The target is a thioesterase from Pseudomonas, possibly a single domain of the full protein, and the binder is a nanobody.

Target sequence: MTHFTYKRHLHHYETDADGVCHFSNYLRIFEEAFEFSLTQVGFATAKLEHGFAVVGLQADYTYPLRAGDEFSANIHFPRIKRSFLEAHVSIHMGVNHCASIKAKLAAIDRTTNNSASLASLLREKLITLVMEQP

Starting nanobody: EVQLVESGGGLVQPGGSLRLSCAASGFTFPVLHTSWVRQAPGKGLEWIGRIDSSGSTKYNPSLQSLVTISRDNSKNTLYLQMNSLRAEDTATYYCARLVKPRSDKELYWGQGTTVTVSS

This is the structural model for those sequences.
């Protein structure tokens, strides 16, 4: 079974003046979950033949996280194409859904910032994990 | 343009059965596989099974006695029949389709439909 689940607790410094996770820190949790998922299939973003640019992002917040809360960030890739992917992160504290982050990430040439193809081995690994038994 | 839409989720009692639908539209490309996957709250993705273009199916061995994947080509719709449902089957269920519009494979998912198994 492939697990794209990233877990940690919320740190006090991640809270806002009202004691809840600042909305912007959910985007950092998204990045952590994304990078974690790539490591689970054998890749580091810094070592890929291309970069990623976030070209669109939507966040929805439904239940607050507070300092010390343990959460799970589940990630899946609803769309994988030659030059971009979509990544969806769902953040939970137990059965409570806390936030959803949906992003479109384009592969880019780090030198020119022009569109590039996703690394073929990364793309194949992510597709295989969805379309084949564990 | 291209779209997968899951439906048929909802509240069901333990021991019950449910049939989910995945309606596909806008696909003008060769389809390699269509799969069902699920994700319970706070848990990782679980692959349920797939059906290829010939209609051949393959299932997760731990689920194969409980689920059946079928399709209706006239409606461009895929189905997931689930039986003997238990609380641990509570999850969001997605269909995912692998296509090859040119030389590269592309993956599409639906937005999911939620199944809750509870008394």

The site considered here comprises a target helix spanning Arg123 to Met131, a strand and loop running from Ser72 to Arg82, and nearby residues, including some at both ends of the chain. All structures and effects are computed, so a prediction rather than an assay decides each outcome.

Numbering is sequential along each chain and follows no antibody scheme. Each round swaps nanobody residues in the incumbent, the best design so far.

## Round 1

Glu106→Val and Leu107→Val alter CDR3 of the starting design, which has no reliable placement on the target and hence no assignable contacts. Predicted binding goes down. The variant is also unplaced, leaving the decline unexplained, and is discarded.

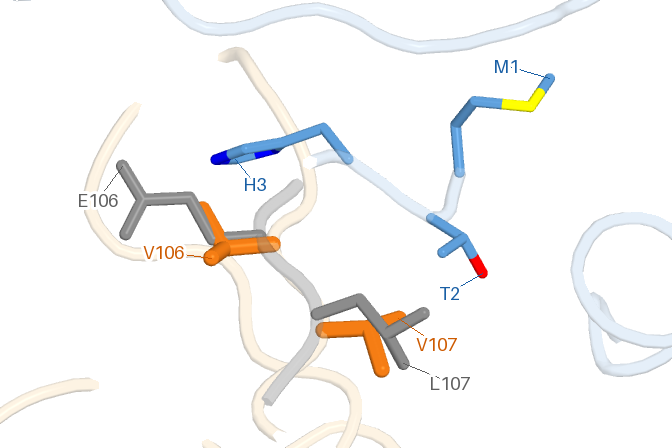
Leu107→Val and Glu106→Val near target Met1, Thr2 and His3, with the old binder overlaid on the new pose (old side chains gray, new orange, target residues blue). Here and below, any dashes link polar atoms that lie close in one sampled model; a bond that most other predictions lack is treated as absent in the text.

## Round 2

Ser35→Leu in CDR1 accompanies Leu107→Val, again without known contacts. The computed effect is unfavorable for binding. No dependable pose emerges to explain it, and the start remains the incumbent.

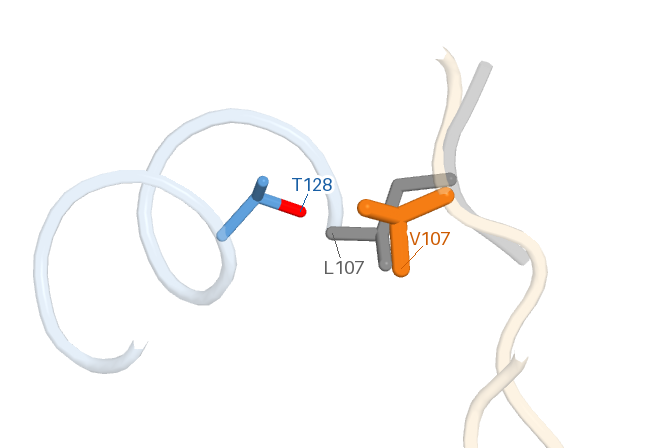
Leu107→Val near target Thr128, with the old binder overlaid on the new pose.

## Round 3

Ser35→Gln and, in CDR3, Asp104→Trp enlarge two small polar residues. When introduced into this binder, they impair predicted binding. The placement is still too uncertain to suggest why, and neither is kept.

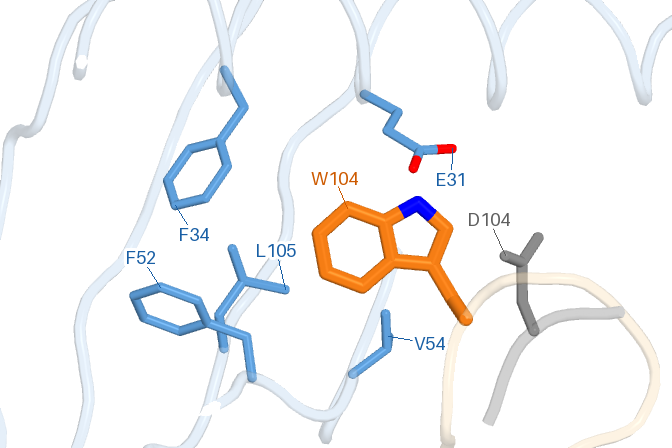
Asp104→Trp near target Glu31, Phe34 and Phe52, with the old binder overlaid on the new pose.

## Round 4

Ser54→Gly removes a CDR2 side chain, while Lys105→Arg retains a positive charge in CDR3. By the model's reckoning, this variant is a far stronger binder, and it becomes the incumbent.

A defined pose appears. Arg105 forms a salt bridge with target Glu124, makes a backbone hydrogen bond to Arg123 and rests against Ile127, whereas Gly54 has no consistent contact. Arginine's broad guanidinium group pairs well with carboxylates, which may help, but glycine could act through loop flexibility, and neither swap is tested alone.

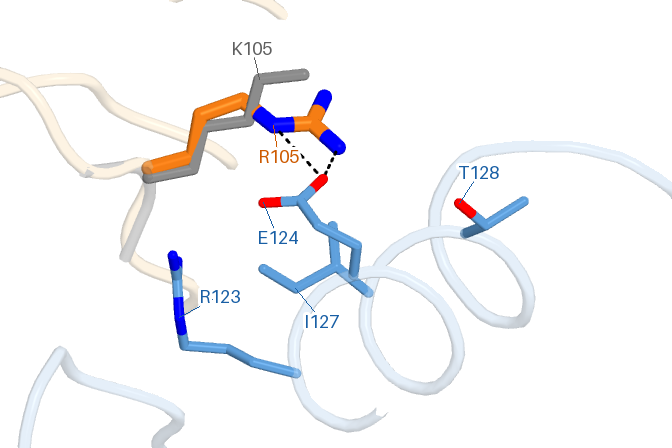
Lys105→Arg beside target Arg123, Glu124, Ile127 and Thr128.

## Round 5

Ser35→Met replaces a serine that hydrogen-bonds to the target's Val130 backbone and touches Met131, and Arg105→Ser replaces the partner of target Glu124. The pair appears, in the prediction, to impair binding severely and is dropped. The pose becomes uncertain, plausibly through loss of the salt bridge, crowding at binder position 35, or both.

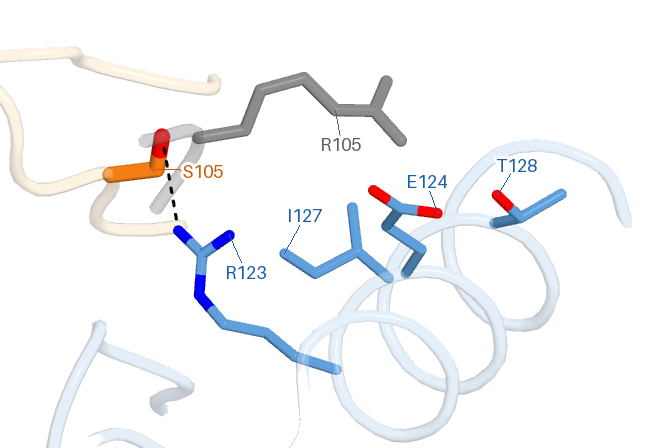
Arg105→Ser beside target Arg123, Glu124, Ile127 and Thr128.

## Round 6

The swaps are Arg50→Asn in CDR2 and Tyr108→Gln in CDR3. Arg50 hydrogen-bonds to the target's Met131 backbone, while Tyr108 lies against target Arg79 and Lys81 and hydrogen-bonds to the latter. Predicted binding falls sharply, and the incumbent stands. No clear pose survives. Asparagine may be too short to reach, and glutamine offers no ring for those long basic side chains to lie on.

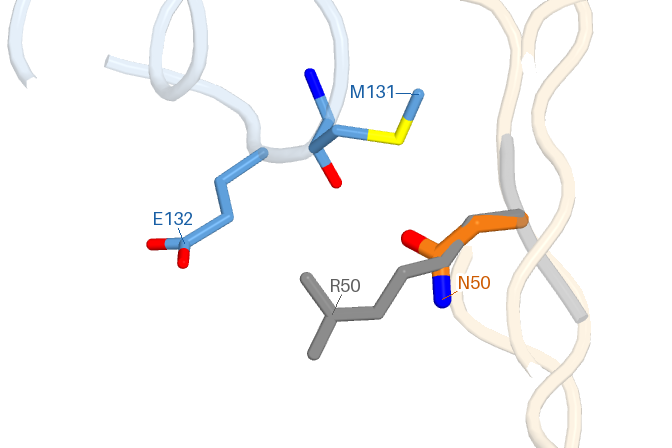
Arg50→Asn near target Met131 and Glu132, overlaid on the earlier pose.

## Round 7

Leu98→Val shortens a CDR3 residue touching target Ile127 and Met131. Asp104→Leu replaces an acid that contacts target Arg82 and forms a salt bridge with Arg123. The modelled effect is strongly unfavorable, and both are rejected. The variant cannot be placed reliably, perhaps because leucine suits the arginines poorly or valine falls short of the hydrophobic patch.

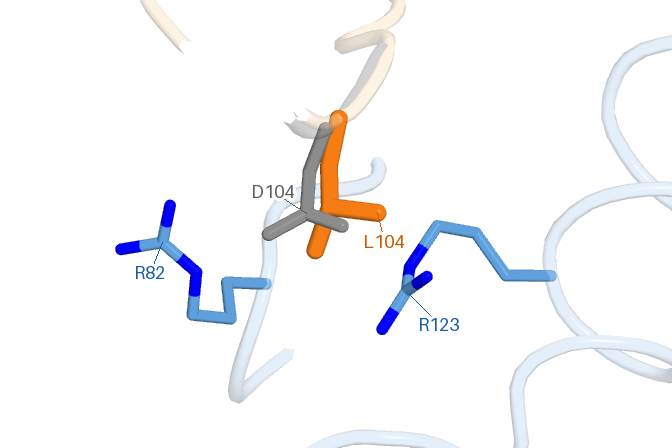
Asp104→Leu beside target Arg82 and Arg123.

## Round 8

Arg50→Tyr and Tyr108→Phe revisit the hydrogen-bond partners of target Met131 and Lys81. Introduced together, they greatly impair predicted binding and are not kept. The pose is unresolved even with a ring retained at binder position 108, which casts suspicion on the loss of Arg50 without isolating it.

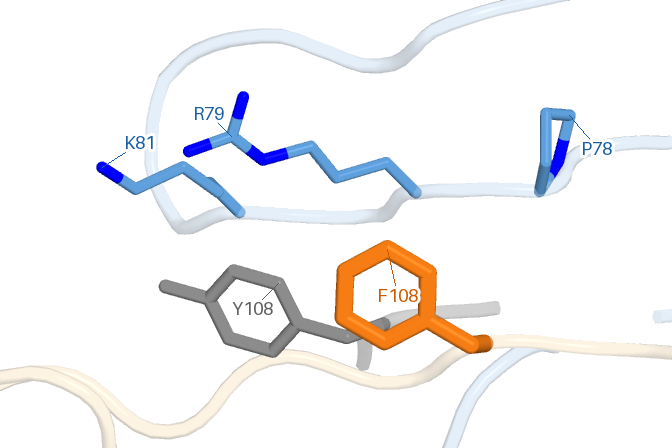
Tyr108→Phe beside target Pro78, Arg79 and Lys81.

## Round 9

Ser35→Lys and Arg50→Phe change the residues that hydrogen-bond to the target backbone at Val130 and Met131. The model rates this a far weaker binder, so the incumbent stays. With no settled pose, the reason is conjectural: phenylalanine cannot donate arginine's hydrogen bond, and lysine may not fit serine's space.

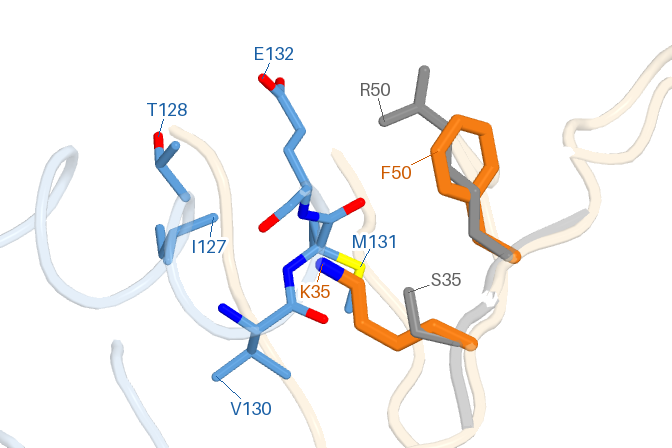
Ser35→Lys and Arg50→Phe near target Val130, Met131 and Glu132, overlaid on the earlier pose.

## Round 10

Ser35→Tyr and Arg50→Tyr put rings at the same backbone-binding positions. They appear to weaken computed binding greatly and are discarded.

Tyr35 still touches target Met131 but lacks the hydrogen bond to Val130, and Tyr50 makes no lasting contact. The nanobody shifts, separating its framework Gln39 and Ala40 from target Asn74, and its Pro41 from target His92. The original pair may therefore help orient the whole binder.

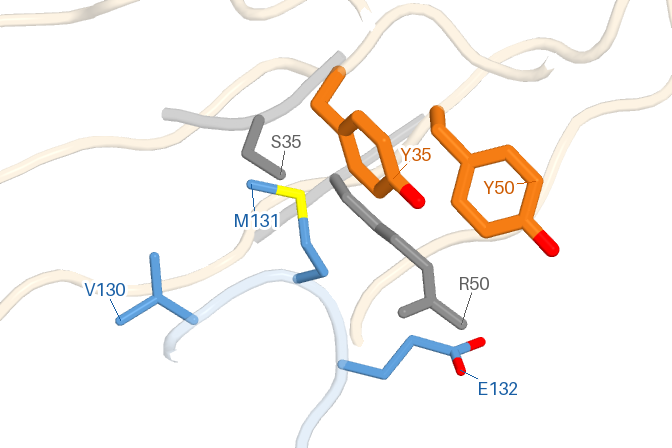
Ser35→Tyr and Arg50→Tyr beside target Val130, Met131 and Glu132.

## Round 11

Arg105→Lys changes the partner of target Glu124. Leu107→Val trims a residue that pairs backbones with target Ile80 and nestles among Ile80, Ile127, Val130 and Met131. Predicted binding drops steeply, and the incumbent is retained.

Both positions keep their backbone hydrogen bonds, but Lys105 loses target Glu124 and Ile127, and Val107 loses Val130. Binder His33 gains contact with target Met131, while binder Ser35, Leu98 and Trp109 lose packing against Met131, Ile127 and Phe77, respectively. Side-chain reach and shape thus seem to matter even when charge and hydrophobic character are conserved.

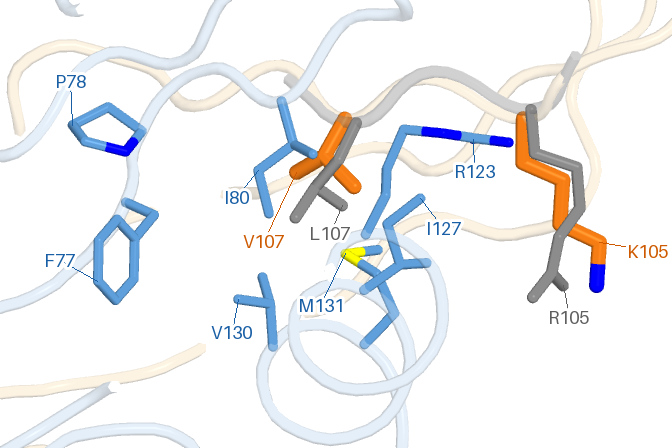
Leu107→Val and Arg105→Lys among target Ile80, Arg123, Ile127, Val130 and Met131.

## Round 12

Arg105→Val and Glu106→Val replace charged residues that meet target Glu124 and Lys81, respectively. The predicted effect is highly unfavorable, and neither is carried forward. The placement is lost. Valine cannot form a salt bridge, and adjacent β-branched residues might also reshape CDR3.

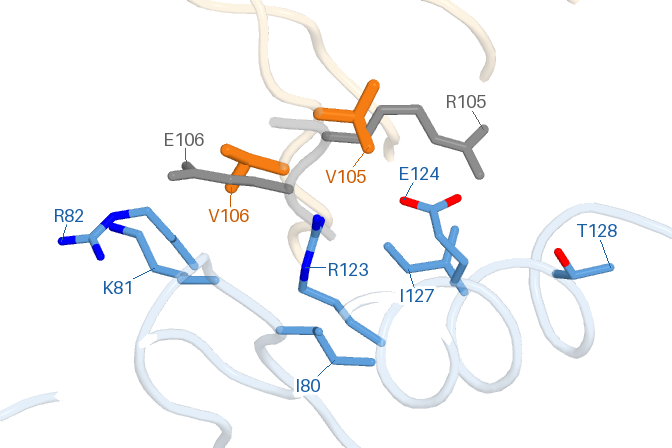
Arg105→Val and Glu106→Val near target Lys81, Arg123 and Glu124, overlaid on the earlier pose.

## Round 13

Arg105→Lys and Glu106→Leu alter the same contacts while preserving the positive charge. In this binder they are predicted to impair binding severely, and the incumbent holds. No trustworthy pose remains. Lysine may again miss target Glu124, and leucine removes a negative charge beside target Lys81.

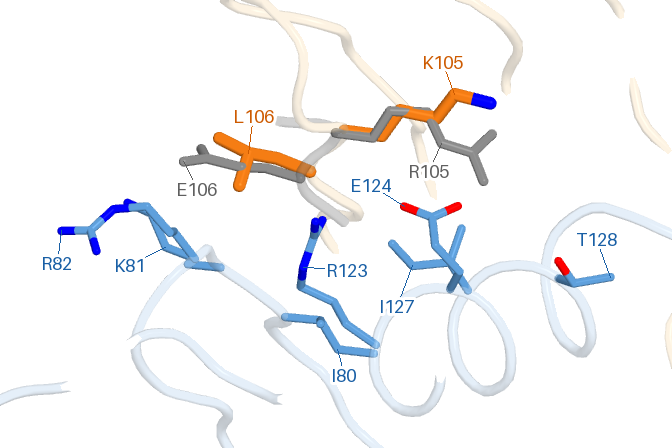
Arg105→Lys and Glu106→Leu near target Lys81, Arg123 and Glu124, overlaid on the earlier pose.

## Round 14

His33→Tyr changes a CDR1 residue that only grazes target Met131, and Pro101→Val changes a CDR3 residue with no persistent contact. By the model's reckoning, the variant is a stronger binder, and it becomes the incumbent.

Tyr33 and Val101 engage the target no more than their predecessors. Elsewhere, binder Asp104 gains a salt bridge with target Arg82, while Arg105 leaves target Ile127, Leu107 leaves target Met131 and Tyr108 loses its hydrogen bond to target Lys81. Removing proline may let CDR3 settle differently, but the contacts do not clearly explain the gain or assign it to either swap.

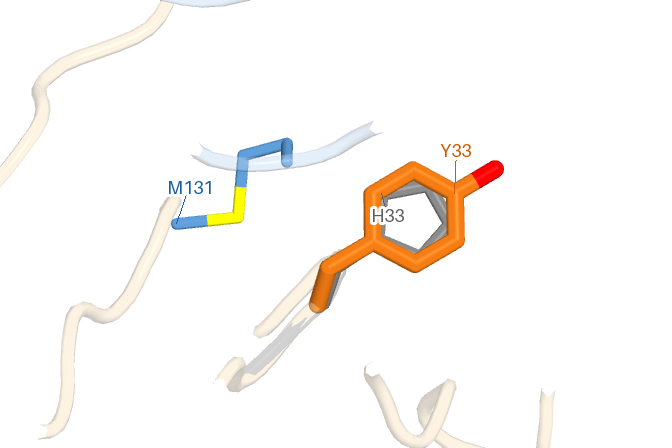
His33→Tyr beside target Met131.

## Round 15

Leu98→Arg and Leu107→Trp replace leucines that together cover target Ile80, Ile127, Val130 and Met131. The pair appears to damage modelled binding badly and is rejected. The pose is undefined, consistent with a hydrophobic patch that tolerates a buried charge or a bulky ring poorly.

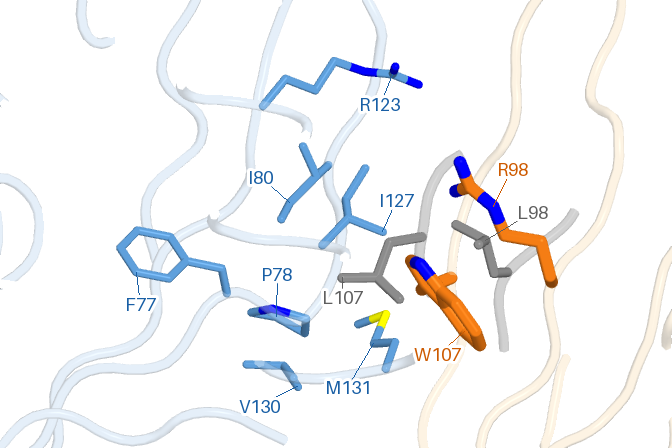
Leu107→Trp and Leu98→Arg among target Ile80, Ile127, Val130 and Met131.

## Round 16

Arg105→Lys and Glu106→Leu return in the new incumbent, where the old residues still meet target Glu124 and Lys81. Predicted binding goes far down, and the swaps are dropped. The nanobody again lacks a firm placement, suggesting that Tyr33 and Val101 cannot compensate.

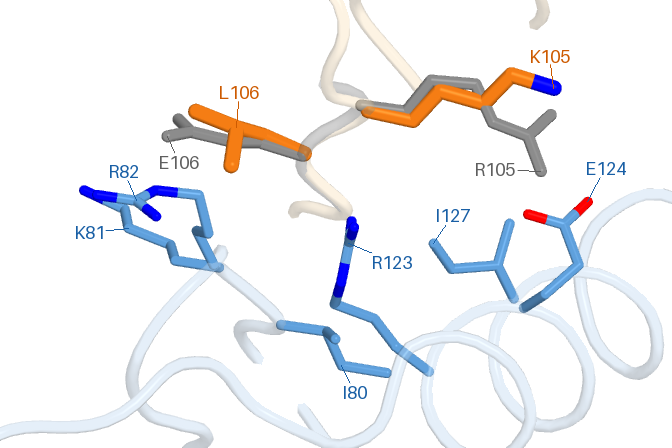
Arg105→Lys and Glu106→Leu near target Lys81, Arg82 and Glu124, overlaid on the earlier pose.

## Round 17

Ser35→Tyr replaces a hydrogen-bond partner of target Val130, and Ala96→Tyr enlarges a CDR3 residue that just brushes target Val130 and Met131. The computed effect is very unfavorable, leaving the incumbent unchanged. No reliable pose is found, possibly because the rings crowd the end of the target helix.

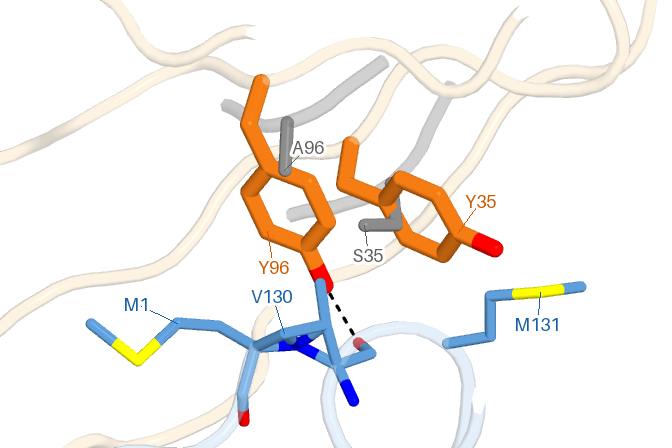
Ala96→Tyr and Ser35→Tyr near target Met1, Val130 and Met131.

## Round 18

Glu106→Leu changes the neighbor of target Lys81, and Leu107→Val shortens the side chain against target Ile80, Ile127 and Val130. Together they greatly impair predicted binding and are not adopted. The placement becomes uncertain, perhaps from poorer charge matching and looser packing.

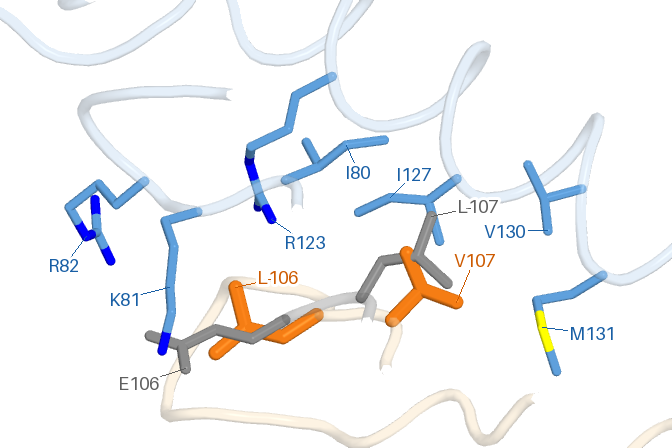
Leu107→Val and Glu106→Leu among target Ile80, Lys81, Ile127 and Val130.

## The resulting design

The best design is that of round 14, carrying His33→Tyr, Ser54→Gly, Pro101→Val and Lys105→Arg. It is predicted to bind far better than the start, with moderate confidence in the interface.

Final nanobody: EVQLVESGGGLVQPGGSLRLSCAASGFTFPVLYTSWVRQAPGKGLEWIGRIDSGGSTKYNPSLQSLVTISRDNSKNTLYLQMNSLRAEDTATYYCARLVKVRSDRELYWGQGTTVTVSS

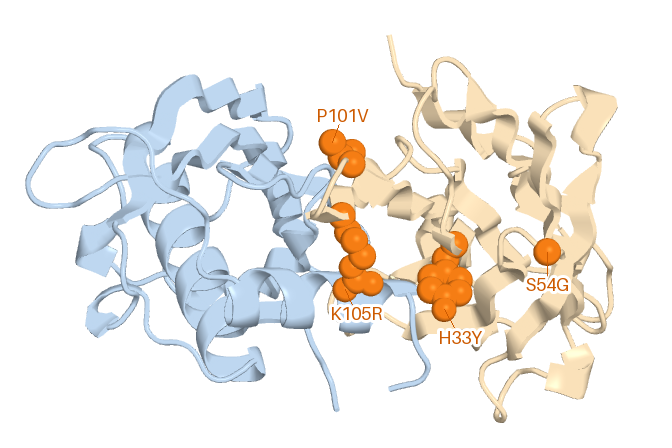
The final complex, with the target pale blue, the binder pale orange and side chains that differ from the start as orange spheres.

## What the predictions favor

Because all swaps come in pairs, single-position preferences are inferences. The predictions favor leucines at binder positions 98 and 107 against the target's hydrophobic Ile80, Ile127, Val130 and Met131. Around this core, they favor an acid at binder position 104 for target Arg82 and Arg123, arginine at 105 for Glu124, glutamate at 106 beside Lys81, and tyrosine at 108 along Arg79 and Lys81. At the helix end, the binder's small Ser35 and long Arg50 supply hydrogen bonds to the target backbone.

The framework also carries much of the modelled interface, although no swap tests it. Binder Trp109 lies against target His76 to Pro78 and Val130, binder Trp47 meets target Val130 to Gln133, and binder Gln39 to Gly42 and Leu45 engage the target's strands and N-terminal segment.

The predictions disfavor variants that enlarge binder position 35, replace Arg50 or Arg105 (the latter even with lysine), make positions 104 or 106 hydrophobic, or change the size or charge of the core leucines.